Student: The target is a DUF1844 domain-containing protein from the PVC group: MPEASFSFFVTTLAMQATIALGDVPEPQTNKSQENLPQAKFIVDTLGMLQEKTKGNLTQEEAALIEGVLYELRMSYVQKTGGKK

The starting nanobody, numbered sequentially along its chain, is: QVQLQESGGGLVQAGGSLRLSCTTSGLIFSIKYLSWFRQAPGEEREFVGAIDRKGGITDYADSVKGRFTISRDNAKNTFYLQMNSLKTEDTAVYYCAALERLSPTGWEYKRYWGQGTQVTVSS

Co-folded model of the target and the binder:
């Protein structure tokens, strides 16, 4: 059982975003499907969390949320052809 | 064991241009994303832009969009930040950074930083 932590919460959101991006199949259906508005909402939520926690993260926590945001934003840009 | 070395910083007049270079060594194939950050005195380190391994996907902070361009020369293990139309607000220490994802199935990362290069934009 993972402990409640910033890292666990961020990785949970990251997984939901990768499903919404269509990069990972939905576990219940085993199908990949894009929901780009949901993906953007999750990515924006992670961005808000990063801003709200600025200056209060361990080095590992900061690297995690930065890495997650970086990868999700790059995938989102690729899926939208650079729009939004 | 990843090493990053910036070069190309210096003093430039507002409206001018400058190109920064970052040479990478070590575990370069395990690093999929390379980025530039900057830090002005008394401020937090700020994301500037990033480029993927293949060089086909870039992203930029709104404050530099349209003025800065990131490119990569895979043959030389070097990536660049071309800075045009420089403003005094761009004055900062510029860092190249790499973020290695340690597991293909997990969300674990290791960050590598260069030592930074000073860019000073005078009016």
């Amino acid at each position: 059982m993972p402990e409640a932590s910033f890292s666990f919460f961020v990785t949970t959101l990251a997984m939901q975003a990768t499903i919404a991006l269509g990069d990972v199949p939905e576990p219940q259906t085993n199908k990949s499907q894009e929901n780009l508005p949901q993906a953007k909402f999750i990515v924006d939520t992670l961005g808000m969390l990063q801003e709200k926690t600025k200056g209060n993260l361990t080095q590992e926590e900061a690297a995690l949320i930065e890495g997650v945001l970086y990868e999700l934003r790059m995938s989102y840009v690729q899926k939208t052809g650079g729009k939004k | 064991q990843v090493q990053l070395q910036e070069s190309g910083g210096g003093l430039v007049q507002a409206g001018g241009s400058l190109r920064l270079s970052c040479t990478t060594s070590g575990l370069i194939f395990s690093i999929k994303y390379l980025s530039w950050f900057r830090q002005a005195p008394g401020e937090e380190r700020e994301f500037v832009g990033a480029i993927d391994r293949k060089g086909g996907i870039t992203d930029y902070a709104d404050s530099v969009k349209g003025r800065f361009t990131i490119s990569r020369d895979n043959a030389k293990n070097t990536f660049y930040l071309q800075m045009n139309s420089l403003k005094t607000e761009d004055t900062a220490v510029y860092y190249c950074a790499a973020l290695e994802r340690l597991s293909p199935t997990g969300w674990e990362y290791k960050r590598y930083w260069g030592q930074g290069t000073q860019v000073t934009v005078s009016s």

Tutor: Every structure and binding outcome here is a computed prediction, not a laboratory measurement.

Student: Is the Y109V variant predicted to bind worse than the starting design?

Tutor: Yes, worse. In the binder's CDR3, Y109 rests against the target's helical residues L64, G67 and E71, and hydrogen-bonds to E71. With valine, the model finds no convincing binding arrangement, perhaps because the short side chain cannot cover that surface. The starting design remains the template, the best so far, on which each trial builds.

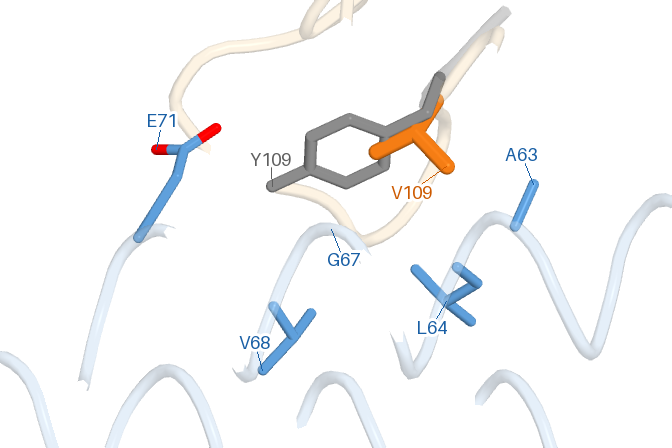
Y109V on the earlier pose near target L64, G67 and E71, with the old side chain gray, the new one orange and target residues blue. Here and below, any dashes link polar atoms that lie close in one sampled model; the text counts only contacts that most of the models share.

Student: Would T58S+D59E+Y109R+R111K be a predicted upgrade?

Tutor: No, a downgrade. The binder's T58 and D59, in CDR2, only graze target M74, while R111 in CDR3 forms a salt bridge with target E66. The variant has no reliable pose. Losing the ring at 109 is a plausible cause, but the swaps cannot be separated.

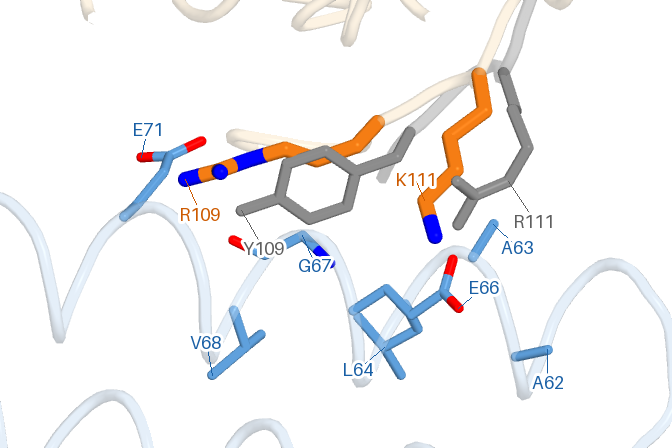
Y109R+R111K on the earlier pose, near target L64, E66, G67 and E71.

Student: How does W107S affect predicted affinity?

Tutor: It decreases. The binder's W107, also in CDR3, lies across target T11, A14, T18 and V68. Serine offers almost none of tryptophan's broad nonpolar surface, which may be why the model can no longer place the binder with confidence.

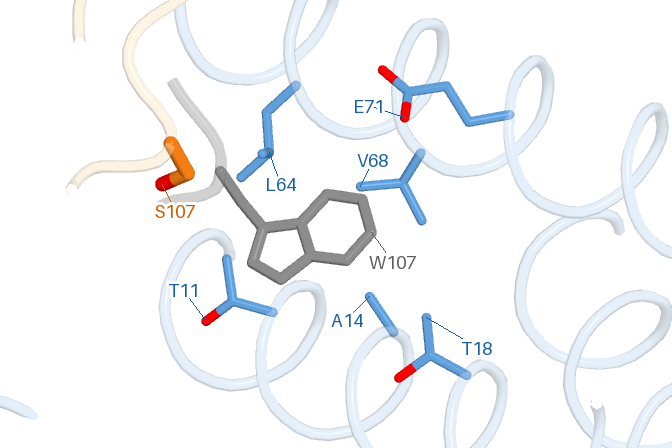
W107S on the earlier pose, near target T11, A14, T18 and V68.

Student: Does predicted binding rise after L34W+T58N+Y109S+R111V?

Tutor: No, it falls, and the pose becomes uncertain. The binder's L34, in CDR1, has no consistent target contact, and T58 has little. The other swaps remove both the ring over target G67 and the charge paired with target E66. Either loss could matter, as could the extra bulk at 34.

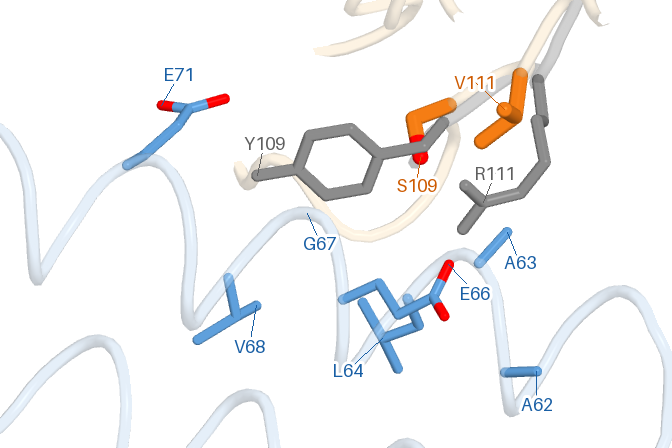
Y109S+R111V on the earlier pose, near target L64, E66, G67 and E71.

Student: Is L99I expected to bind worse than the template?

Tutor: Yes, worse. The binder's L99, in CDR3, only brushes target G67, yet isoleucine leaves no dependable pose. So faint a contact does not explain the result, though branching closer to the backbone might disturb the loop.

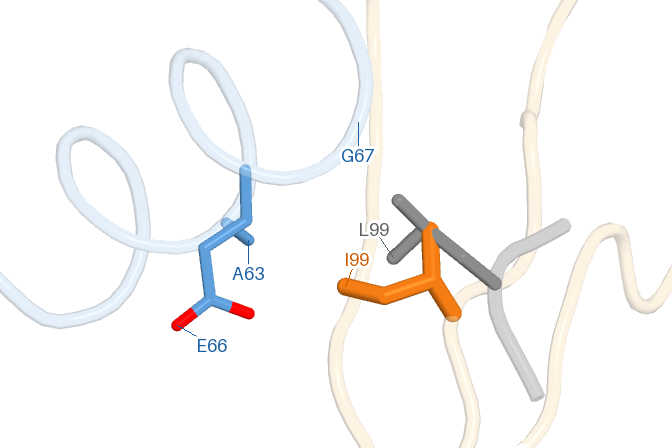
L99I near target A63, E66 and G67.

Student: Suppose R111I goes in. Is that a predicted upgrade?

Tutor: No, a downgrade. The binder's arginine lies against target E66 and pairs with its negative charge. Isoleucine cannot form that salt bridge, and no clear pose emerges, suggesting that the charge helps position the binder.

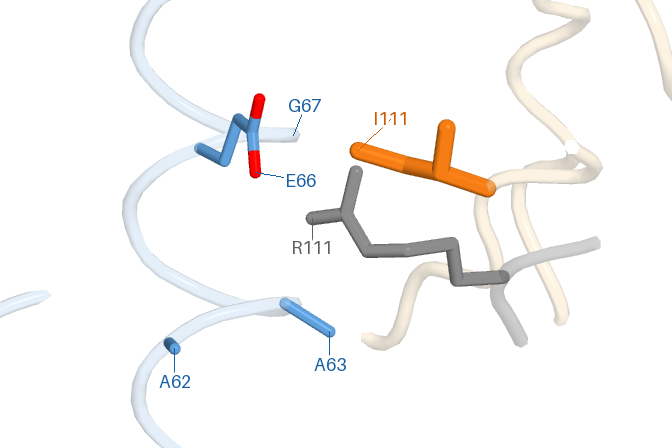
R111I near target A63, E66 and G67.

Student: What does Y109F do to computed affinity?

Tutor: It increases. Phenylalanine gives up the hydrogen bond to target E71, but still covers L64, G67 and E71 and adds A63 and V68. The ring seems to matter more than the hydroxyl on this largely nonpolar patch, where glycine's lack of a side chain leaves room for it.

Elsewhere, binder K32 gains contact with target Y70 and a salt bridge to E71, while binder Y33 trades E71 for E66. Binder A50 and I51 lose their packing and backbone hydrogen bond, respectively, with Y70. This variant becomes the template.

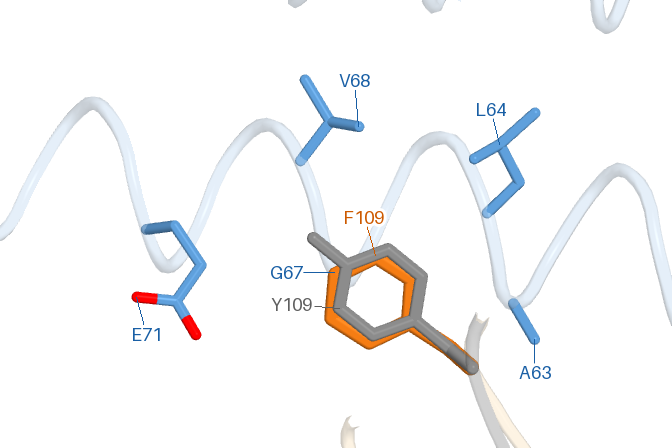
Y109F near target A63, L64, G67, V68 and E71.

Student: Does modelled binding go up with R101K?

Tutor: No, it goes down. Either side chain at this CDR3 position forms a salt bridge with target E71. However, binder K32 loses its contacts with Y70 and E71, and binder L99 loses one with E66. In this template, the cost may lie in those surrounding changes.

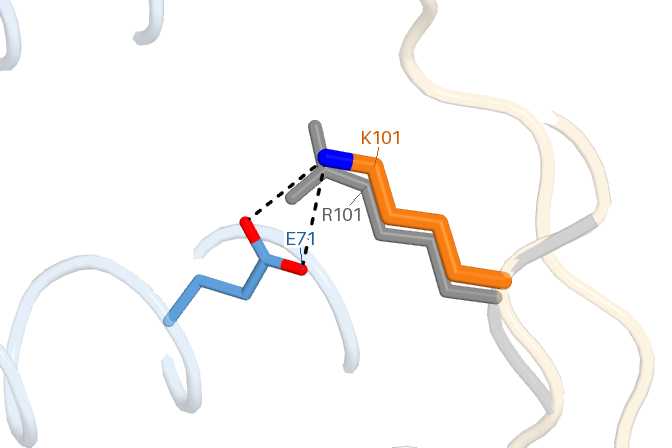
R101K beside target E71.

Student: Is F109N predicted to bind worse than the template?

Tutor: Yes, far worse. Small, polar asparagine replaces the ring spanning target A63, L64, G67, V68 and E71, and the model settles on no trustworthy pose. That fits a need for broad nonpolar coverage here.

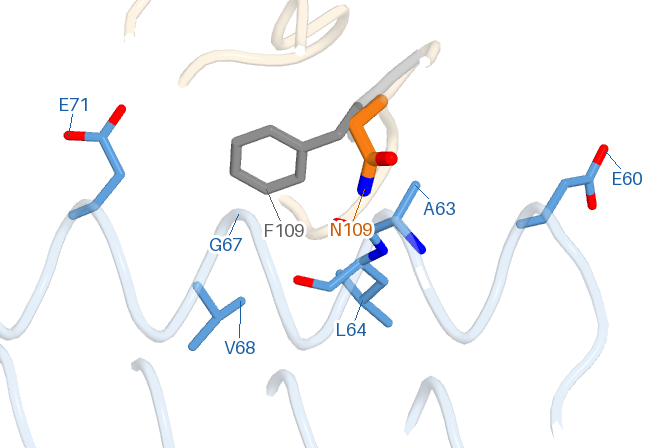
F109N on the earlier pose, near target A63, L64, G67, V68 and E71.

Student: Would W107M count as an upgrade in the predictions?

Tutor: No, a large downgrade. The binder's tryptophan now touches target T11, A14, T18, V68 and E71, whereas methionine yields no credible pose. Methionine is hydrophobic too, so the site probably also needs the size and rigidity of the flat ring system.

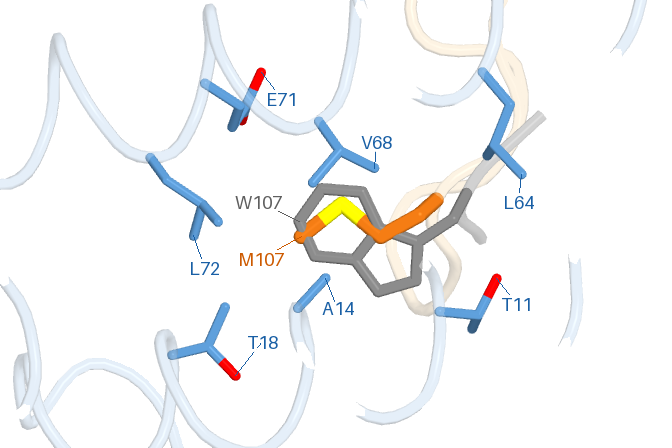
W107M near target T11, A14, T18, V68 and E71.

Student: What is the expected effect of F29D+R101K+G106P+R111K on affinity?

Tutor: It increases. Binder K101 keeps the salt bridge to target E71 and also packs against it. K111 keeps the bridge to E66, its packing moving from A63 to E66. Binder Y33 leaves E66, touches M74 and E71, and hydrogen-bonds to E71, while binder K32 and D52 lose contact with Y70.

Positions 29 in CDR1 and 106 in CDR3 make no lasting target contact before or after, though proline might stiffen the loop beside W107. No single swap can take the credit, and R101K alone was unfavorable. All four enter the template.

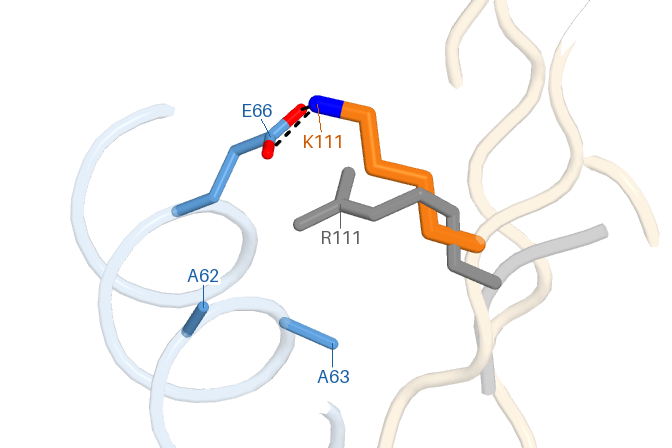
R111K near target A62, A63 and E66.

Student: On this template, does predicted binding rise after F109N?

Tutor: No, it falls. Asparagine touches and hydrogen-bonds to target E71, but loses the ring's contacts with A63, L64 and G67. The pose shifts: binder Y33 leaves E71 to hydrogen-bond with Q78, binder S35 packs and hydrogen-bonds with Y70, and binder I57 loses M74. The new polar contacts apparently cannot make up for the lost packing.

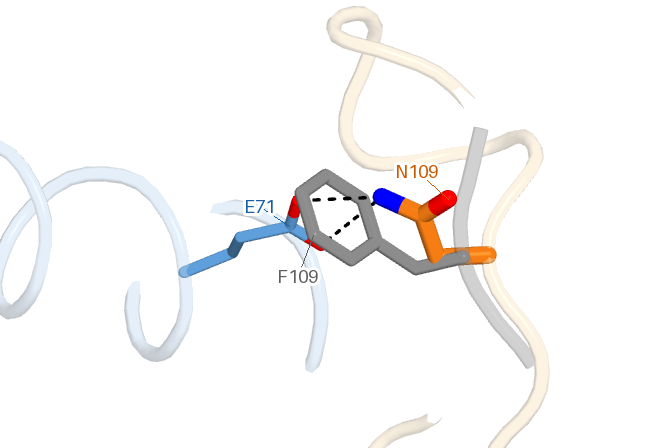
F109N beside target E71, with the old binder laid onto the new pose.

Student: Is the Y33W variant a worse binder in the model?

Tutor: Yes, much worse. In CDR1, Y33 sits against target Y70, E71 and M74 and hydrogen-bonds to E71. Tryptophan retains only Y70. Binder D52 gains contact with M74, but W107 loses T11. The larger ring probably fits poorly and cannot reproduce the hydroxyl's bond.

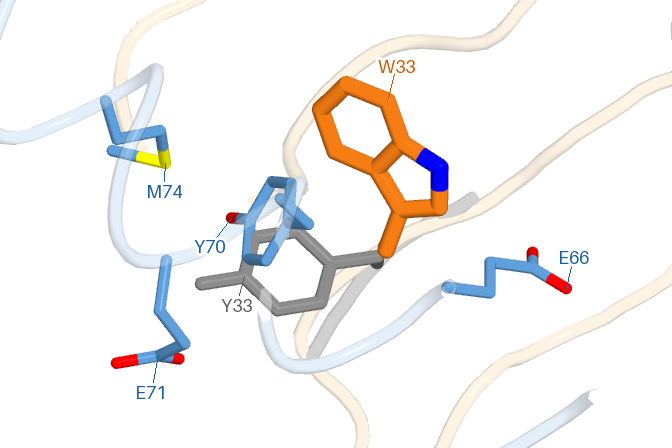
Y33W near target Y70, E71 and M74.

Student: Suppose the swaps are Y33T+S35T+I57V+L99M. Is an upgrade predicted?

Tutor: No, a steep downgrade, with no well-defined pose. In the template, binder I57 in CDR2 meets target M74 and Q78, L99 meets A63, E66 and Y70, and S35 in CDR1 skims E66 and Y70. Shrinking Y33 and I57 could strip away packing around M74, but the individual effects are unresolved.

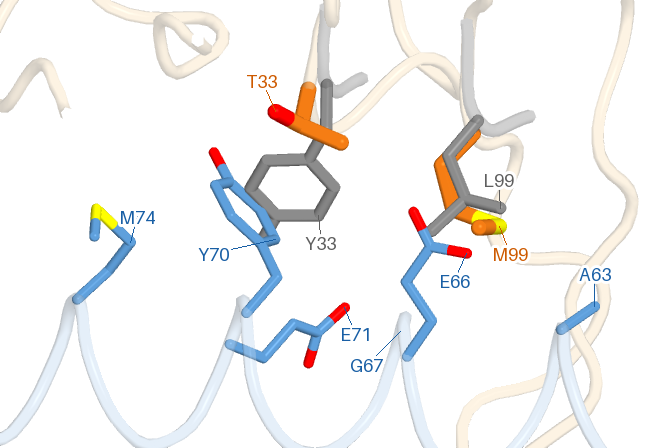
L99M+Y33T near target A63, E66, Y70, E71 and M74.

Student: How does computed affinity respond to D52L?

Tutor: It drops sharply. The binder's D52, in CDR2, has only a glancing contact with target M74. Leucine might seem a good partner for methionine, yet the binder's placement becomes unreliable. The contacts do not explain this; aspartate may help shape the loop.

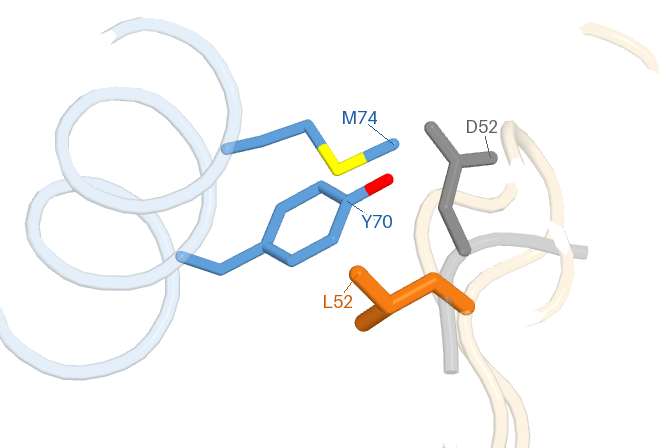
D52L near target Y70 and M74.

Student: Is binding expected to rise after G55S?

Tutor: Yes, it rises, and the swap joins the template. Neither glycine nor serine at this CDR2 position touches the target consistently, so contacts offer no explanation. Serine might restrict the loop's flexibility, but that is conjecture.

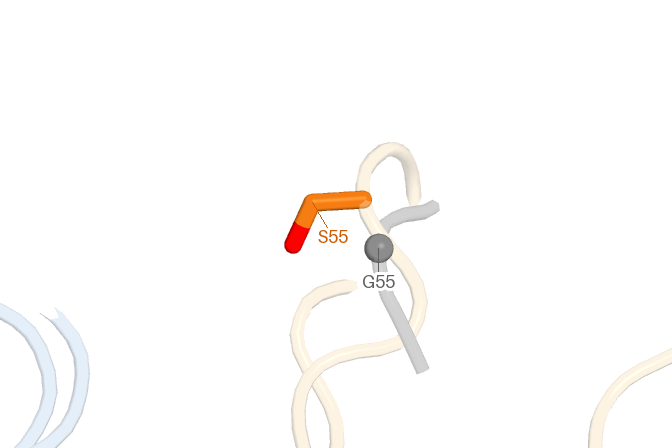
G55S, with no target residue close enough to be drawn.

Student: Which design is best overall?

Tutor: The one carrying F29D+G55S+R101K+G106P+Y109F+R111K. It has a confidently modelled interface and is predicted to bind far better than the start: QVQLQESGGGLVQAGGSLRLSCTTSGLIDSIKYLSWFRQAPGEEREFVGAIDRKSGITDYADSVKGRFTISRDNAKNTFYLQMNSLKTEDTAVYYCAALEKLSPTPWEFKKYWGQGTQVTVSS

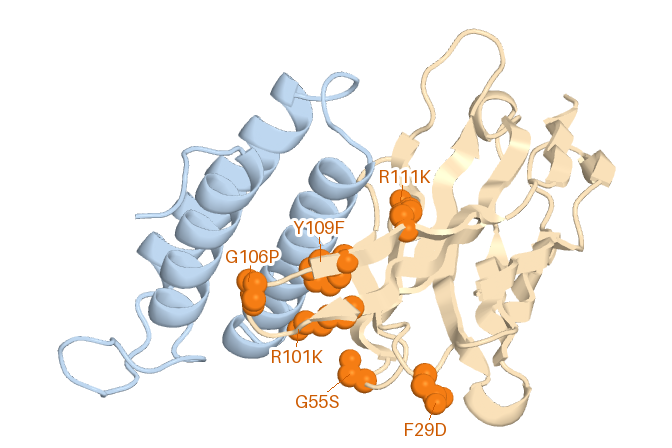
The final complex, with the target pale blue, the binder pale orange and side chains that differ from the start as orange spheres.

Student: What does this target want from a binder?

Tutor: The predictions favor aromatic side chains on its helical surface, with positive charges beside them. Binder position 107 does best with tryptophan over target A14, T18 and V68, and 109 with phenylalanine over A63, L64, G67 and E71. Position 33 favors tyrosine, which packs against Y70, E71 and M74 and hydrogen-bonds to E71.

Binder positions 101 and 111 pair with the target's acidic E71 and E66. Lysine serves at both in the final combination, without being shown to beat arginine on its own. Binder L99 covers A63, E66 and Y70, framework F47 and CDR2 A50 also meet Y70, and I57 reaches M74 and Q78.

The predictions argue against smaller or nonaromatic residues at 107 and 109, tryptophan at 33, and trading the charge at 111 for a hydrophobic group. They also favor keeping L99 and D52 and using serine at 55, so even positions with little target contact deserve care.